Q: Which surface does this minibinder cover on its target, a cupin type-2 domain-containing protein from Pseudomonadota?

Target: MEITRSGSQPSAKGPAEYFTGAVRIDASFKGSDLARVGGATVTFEPGARTAWHTHPLGQTLIVLSGAGLVQCEGGPIQQIRPGDIIWFAPGEKHWHGASPTTAMSHIAIAEALDGKVVDWMEHVTDEQYGI

Starting binder: RVRFRVIGSTDKFSPDYIAEVYRARDGELYADIYKEDVPAALFTSNIKIVKLEKLEDDVYRVYIKFDGKIKIVELERE

Backbone model:
Amino acid sequence: MEITRSGSQPSAKGPAEYFTGAVRIDASFKGSDLARVGGATVTFEPGARTAWHTHPLGQTLIVLSGAGLVQCEGGPIQQIRPGDIIWFAPGEKHWHGASPTTAMSHIAIAEALDGKVVDWMEHVTDEQYGI
Amino acid sequence: RVRFRVIGSTDKFSPDYIAEVYRARDGELYADIYKEDVPAALFTSNIKIVKLEKLEDDVYRVYIKFDGKIKIVELERE
Repeated sequence: MEITRSGSQPSAKGPAEYFTGAVRIDASFKGSDLARVGGATVTFEPGARTAWHTHPLGQTLIVLSGAGLVQCEGGPIQQIRPGDIIWFAPGEKHWHGASPTTAMSHIAIAEALDGKVVDWMEHVTDEQYGI
Repeated sequence: RVRFRVIGSTDKFSPDYIAEVYRARDGELYADIYKEDVPAALFTSNIKIVKLEKLEDDVYRVYIKFDGKIKIVELERE
């Protein structure tokens, strides 16, 4: 059993390649040995969001605080709130982030398939985001 | 875990990438490959190493299974 204490790891900036707006990445974790699971806590300032992306084995989000938005390609933007669990299926193109006015924080969990965890695509434009 | 610098690749890994190599319980070698300023949880992890060739002291050619294909990465021990 391993306990990683909250605040024991340095915070990282979400790279501008993969995020629009200010994003912090904290509490990164990874399974040991043969485990393929990993994740982090991701915090979005108002208006901040991921680029469009897919996960070869899907992605789980668990909302911790604030008000967030999610969208699958071709679907509507939907709101997410603390306690919500979001499952994106393998290969499902999507994005997620904070609402335009309220920060949002969630845990993100995904698995590696042959070393690949994620495929990043284009940034979400202001028009797509709905502003 | 043993830390290397990527010095060449047949894939998108650039010379500024870091590879951390470890042996798992199945007896096989694996690598996490990432760019230093980006959290490893967002990038390539648990890459199986299928073959390793020593080229020189501290320089290795490593064959990895990545994205369903065999790729070559050249590593130099830091």

A: Mostly loops, notably target residues 28–36 and 112–117. Binder residues 24–32 meet the target's Lys30, Asp33 and Leu34, the binder's 38–46 loop stretches from target Pro15 to Gly115, and binder residues 65–67 lie along target Asp114 to Lys116. All structures and outcomes here are computed, not measured, with each edit's effect inferred from how a prediction rates the interface.

Q: Taking that binder as the working design, what comes of isoleucine in place of Phe43 and lysine in place of Gly68?

A: A predicted loss. Phe43 rests against target Tyr18, which the smaller isoleucine only brushes, so weaker packing may contribute. Position 68 hardly reaches target Asp114 either way.

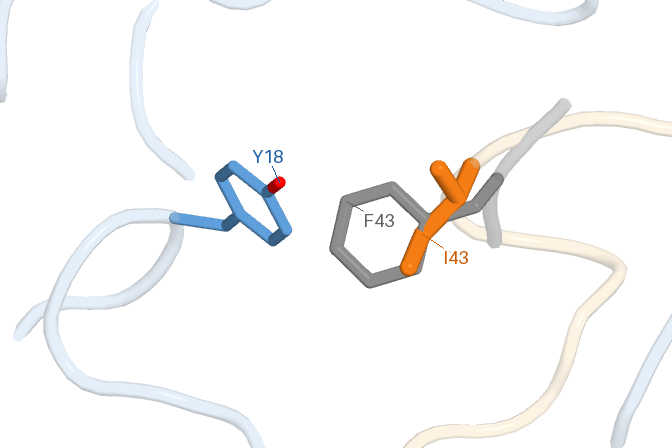
Isoleucine in place of Phe43 near target Tyr18, with the old side chain gray, the new one orange and the target blue. Each close-up shows one of several predicted models, with close polar atoms joined by dashes; some don't hold up in repeat predictions, and the text doesn't count them.

Q: And tyrosine in place of Arg25, leucine in place of Phe43 and asparagine in place of Ile47?

A: The modelled interaction gets much weaker. Yet Tyr25 keeps the backbone hydrogen bond to target Asp33, Leu43 still meets target Tyr18, and position 47 stays peripheral. The contacts leave this unexplained.

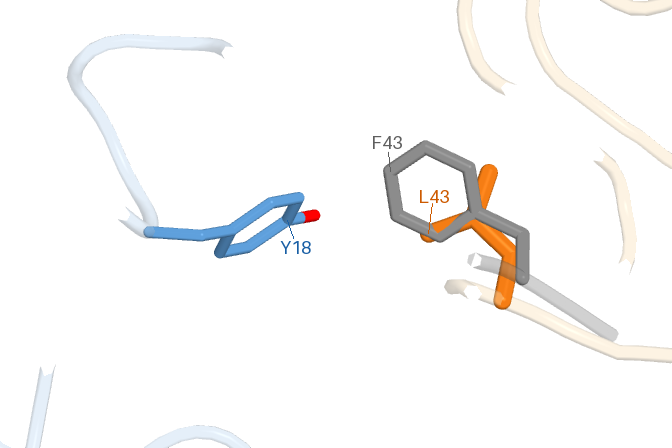
Leucine in place of Phe43, with target Tyr18.

Q: What about tyrosine in place of Thr44, tyrosine in place of Lys65 and leucine in place of Phe66?

A: The modelled interface improves, and this becomes the working design. Tyr65 lies against target Asp114 as lysine did. Leu66 keeps target Gly115 but gives up Lys116, while Tyr44 only grazes both, having loosened threonine's contact with Gly115. No edit clearly accounts for the gain.

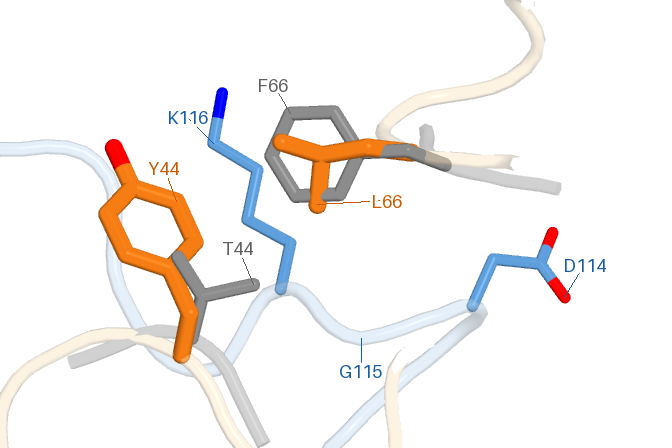
Leucine in place of Phe66 and tyrosine in place of Thr44, beside target Asp114, Gly115 and Lys116.

Q: Methionine in place of Arg25, with arginine in place of Tyr44?

A: That is computed to be strongly unfavorable. In the working design Arg25 forms a salt bridge with target Asp33; neutral methionine keeps the backbone hydrogen bond but cannot pair charges. That may matter, though Arg44, scarcely touching the target, could also contribute.

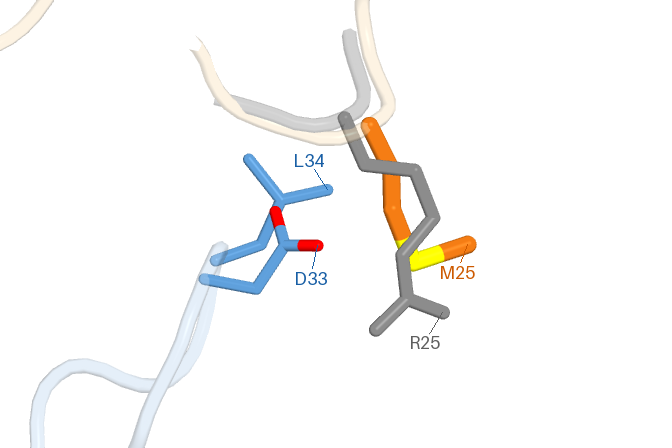
Methionine in place of Arg25, with target Asp33 and Leu34.

Q: How about glutamate in place of Tyr30, leucine in place of Pro39 and leucine in place of Ala41?

A: A large predicted loss, with no reliable binder placement. Tyr30 had covered target Leu34, and Pro39 target Ile25 and Ser28. Putting charge beside a leucine or removing proline's rigidity could each be costly.

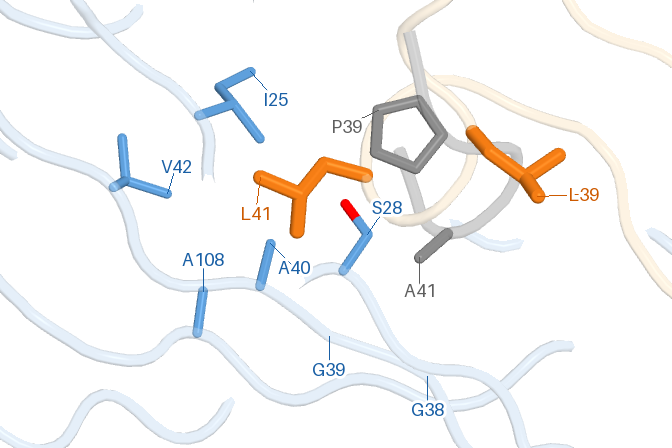
Leucine in place of both Ala41 and Pro39, near target Ile25, Ser28 and Gly39.

Q: What follows from phenylalanine in place of Tyr22 and tryptophan in place of Phe43?

A: The modelled interaction gets stronger, and both edits join the working design. Phe22 settles against target Asp33, which tyrosine hardly reached. Position 43 switches from target Tyr18 to Lys30, whose long side chain plausibly suits a broad indole ring. Binder Leu42 also moves from target Ile25 to Pro15. The credit cannot be divided.

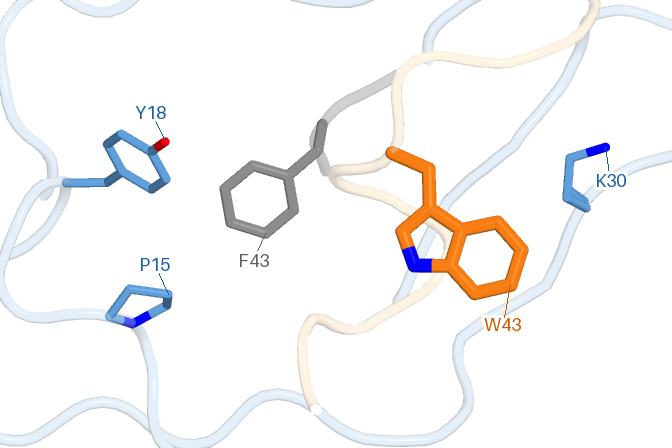
Tryptophan in place of Phe43, with target Pro15, Tyr18 and Lys30.

Q: Isoleucine in place of Val2, and glycine in place of Ser45?

A: The modelled interface deteriorates sharply, leaving the binder's position uncertain. Val2 had no lasting target contact, and Ser45 bonded to target Gly115 through its backbone, which glycine could also do. The cause is unclear.

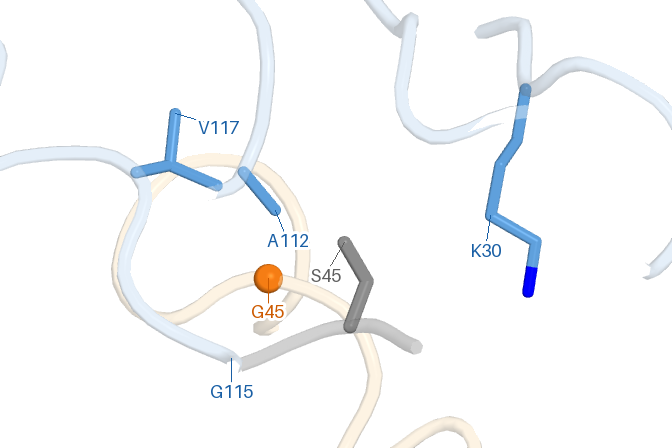
Glycine in place of Ser45, near target Lys30 and Gly115.

Q: And asparagine in place of Ala24, again with glycine in place of Ser45?

A: The predicted loss is large. Gly45 preserves the bond to target Gly115. Ala24, however, nestled against target Asp33 and Leu34, whereas asparagine only skims Asp33, and binder Phe22, Arg25 and Asp26 lose packing there too. The larger, polar group may not fit.

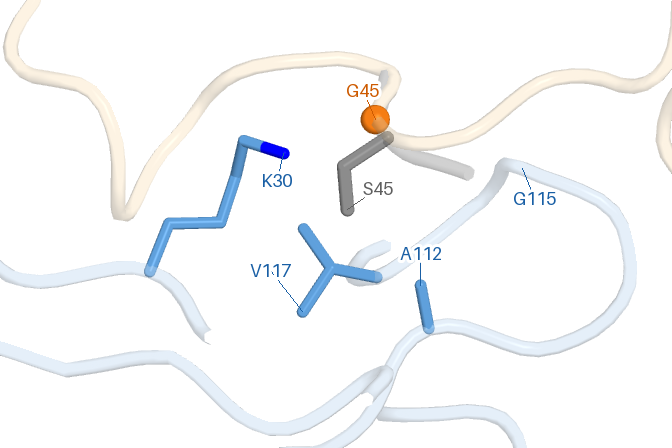
Glycine in place of Ser45, with target Lys30, Ala112, Gly115 and Val117.

Q: What happens with leucine in place of Tyr65 and tyrosine in place of Leu66?

A: The swap is computed to be very unfavorable. These positions lose hold of target Asp114 and Gly115, the binder shifts, and its Trp43 and Tyr44 leave target Lys30 and Lys116. The order of these side chains appears to matter.

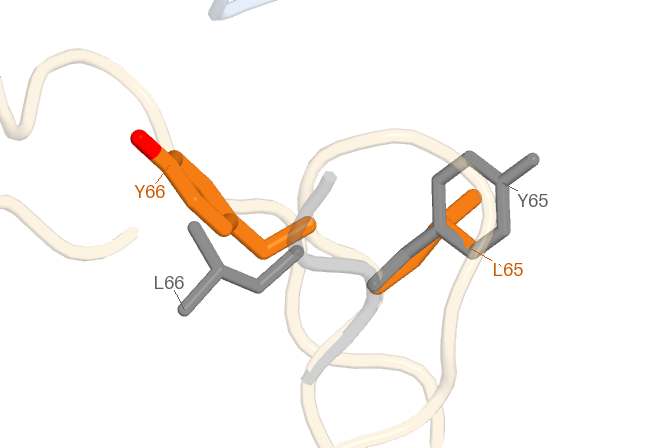
Tyrosine in place of Leu66 and leucine in place of Tyr65, with the old binder laid onto the new pose and no target residue close enough to draw.

Q: Leucine in place of Ala41, with proline in place of Asn46?

A: The prediction is essentially unchanged, so neither is kept. Leu41 extends alanine's contact with target Gly39 to Ile25 and Ala40. Proline gives up asparagine's hydrogen bonds to target Lys30, Asp33 and Ala35, while binder Ser45 gains one to Lys30. These shifts may cancel.

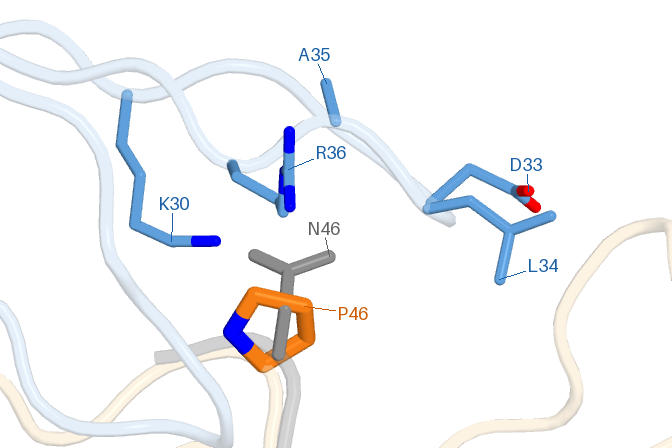
Proline in place of Asn46, beside target Lys30 and Asp33 through Arg36.

Q: What of glutamate in place of Leu42 and aspartate in place of Tyr65?

A: The modelled interaction weakens greatly. Position 42 trades nonpolar contact with target Pro15 for a hydrogen bond to Tyr18, but brings negative charge near target Glu17. Asp65 largely loses tyrosine's contact with target Asp114, another acid. Repulsion is plausible at both sites.

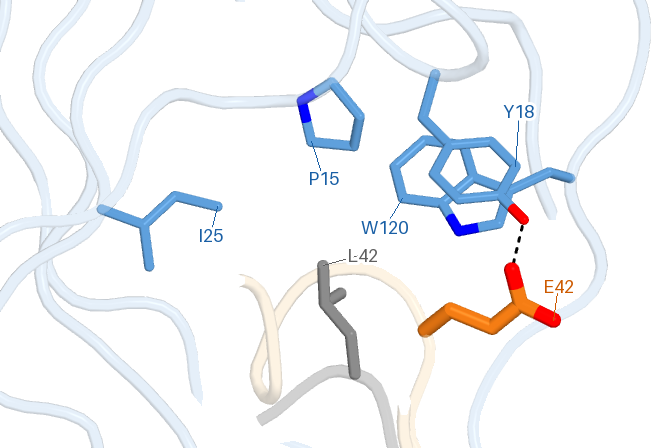
Glutamate in place of Leu42, with target Pro15, Tyr18, Ile25 and Trp120.

Q: Tyrosine in place of Gly8, and asparagine in place of Ala24?

A: The modelled interface deteriorates. Position 8 stays off the target. Asn24 again loosens alanine's fit against target Asp33 and Leu34, and binder Phe22, Arg25 and Tyr30 lose contacts there, supporting the idea that this spot needs something small.

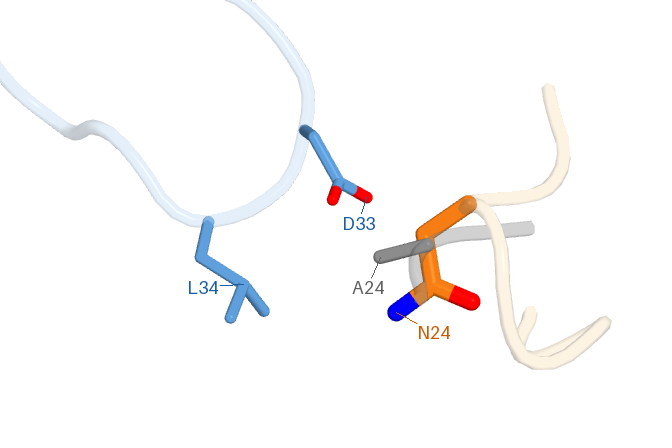
Asparagine in place of Ala24, with target Asp33 and Leu34.

Q: How do tyrosine in place of Asp26, lysine in place of Leu42 and alanine in place of Tyr44 fare?

A: They bring a heavy predicted loss and no dependable binding arrangement. The original residues met target Leu34, Pro15 and Lys116 respectively. Charge at 42 or lost bulk at 44 might hurt, but no edit is isolated.

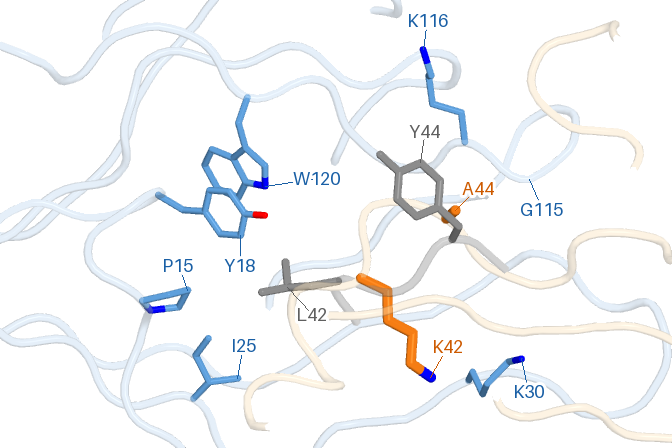
Lysine in place of Leu42 and alanine in place of Tyr44, with target residues including Pro15 and Lys116.

Q: And glycine in place of Phe22, with glutamine in place of Leu66?

A: This pair is computed to be highly unfavorable. Glycine abandons the ring's contact with target Asp33, and binder Trp43 leaves target Lys30. Gln66 exchanges packing against target Gly115 for a hydrogen bond to Asp114's backbone, apparently too little compensation.

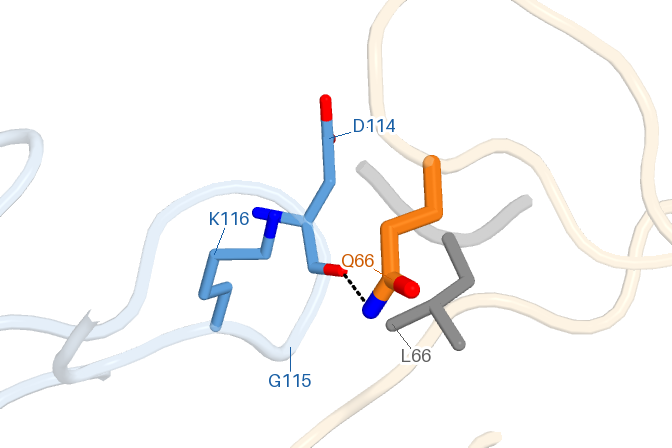
Glutamine in place of Leu66, beside target Asp114, Gly115 and Lys116.

Q: What about glycine in place of Ser45 together with proline in place of Asn46?

A: A predicted gain, and both enter the working design. Gly45 retains the backbone bond to target Gly115 and adds one to Lys30. Pro46 sits against target Ala35 and Arg36, replacing asparagine's hydrogen bonds. Neither edit brought a gain with other partners, so flexible glycine beside rigid proline may shape the loop jointly.

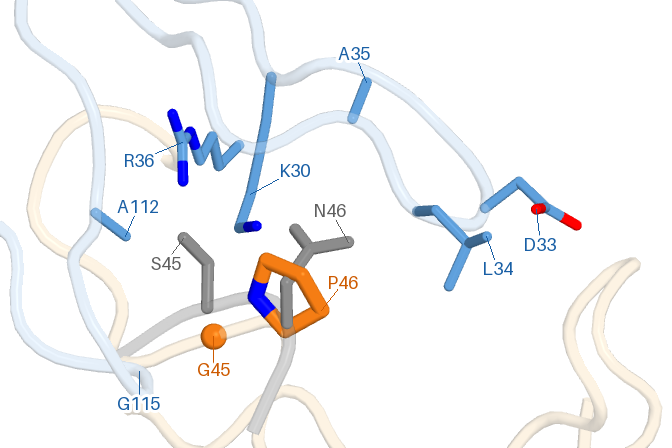
Proline in place of Asn46 and glycine in place of Ser45, with target Lys30, Ala35, Arg36 and Gly115.

Q: Phenylalanine in place of Ala40, and tryptophan in place of Tyr44?

A: The modelled interaction gets far weaker. Phe40 reaches target Gly39, but the backbone hydrogen bonds from binder positions 40 and 41 to target Ser28 disappear. Trp44 keeps target Lys116 and adds Gly115. The extra bulk may displace the loop.

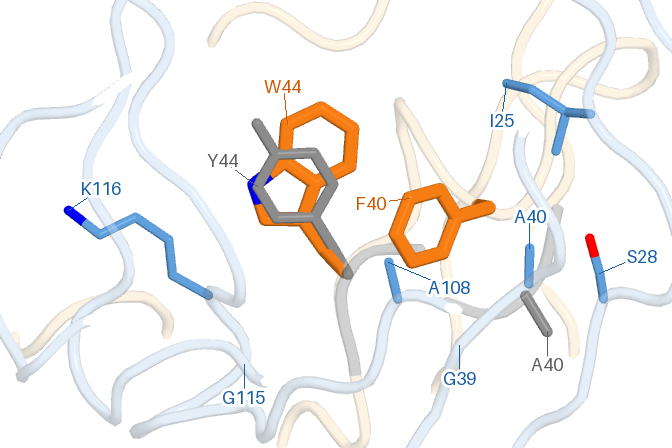
Phenylalanine in place of Ala40 and tryptophan in place of Tyr44, with the old binder laid onto the new pose, near target Ser28, Gly39, Gly115 and Lys116.

Q: Which design is best overall?

A: The one carrying Phe22, Trp43, Tyr44, Gly45, Pro46, Tyr65 and Leu66. Its interface is confidently modelled, and its predicted gain over the start is large.

Final binder: RVRFRVIGSTDKFSPDYIAEVFRARDGELYADIYKEDVPAALWYGPIKIVKLEKLEDDVYRVYIYLDGKIKIVELERE

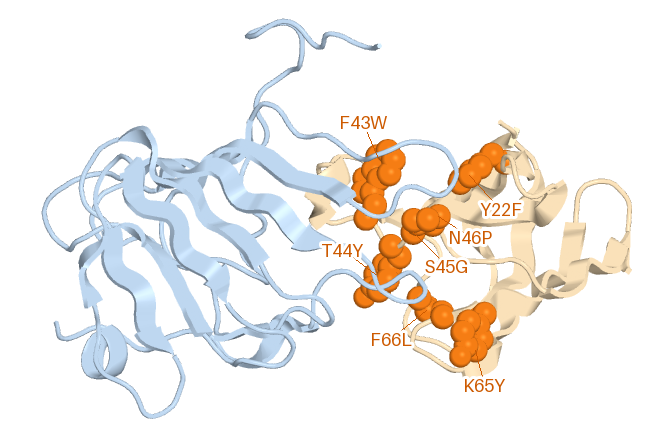
The final complex, with the target pale blue, the binder pale orange and side chains that differ from the start as orange spheres.

Q: What does this target want from a binder?

A: Around target Asp33 and Leu34, the predictions favor Phe22, a small Ala24, Arg25 and aromatic Tyr30. In the binder's long loop they favor Pro39 against target Ile25, compact residues at 40 and 41 bonding to target Ser28, and nonpolar Leu42 on target Pro15. Target Lys30 is met by Trp43, the Gly45 backbone and a salt bridge from Asp32, with Pro46 against target Ala35 and Arg36. Along target Asp114 to Lys116, they favor Tyr44, Tyr65 and Leu66, with backbone bonds from Gly45 and Asp67 and a salt bridge from the latter.

They argue against charge at 42, acid at 65, asparagine at 24, bulk at 40, losing the ring at 22 and swapping 65 with 66. Since every edit came with others, these preferences are firmer for combinations than for single residues.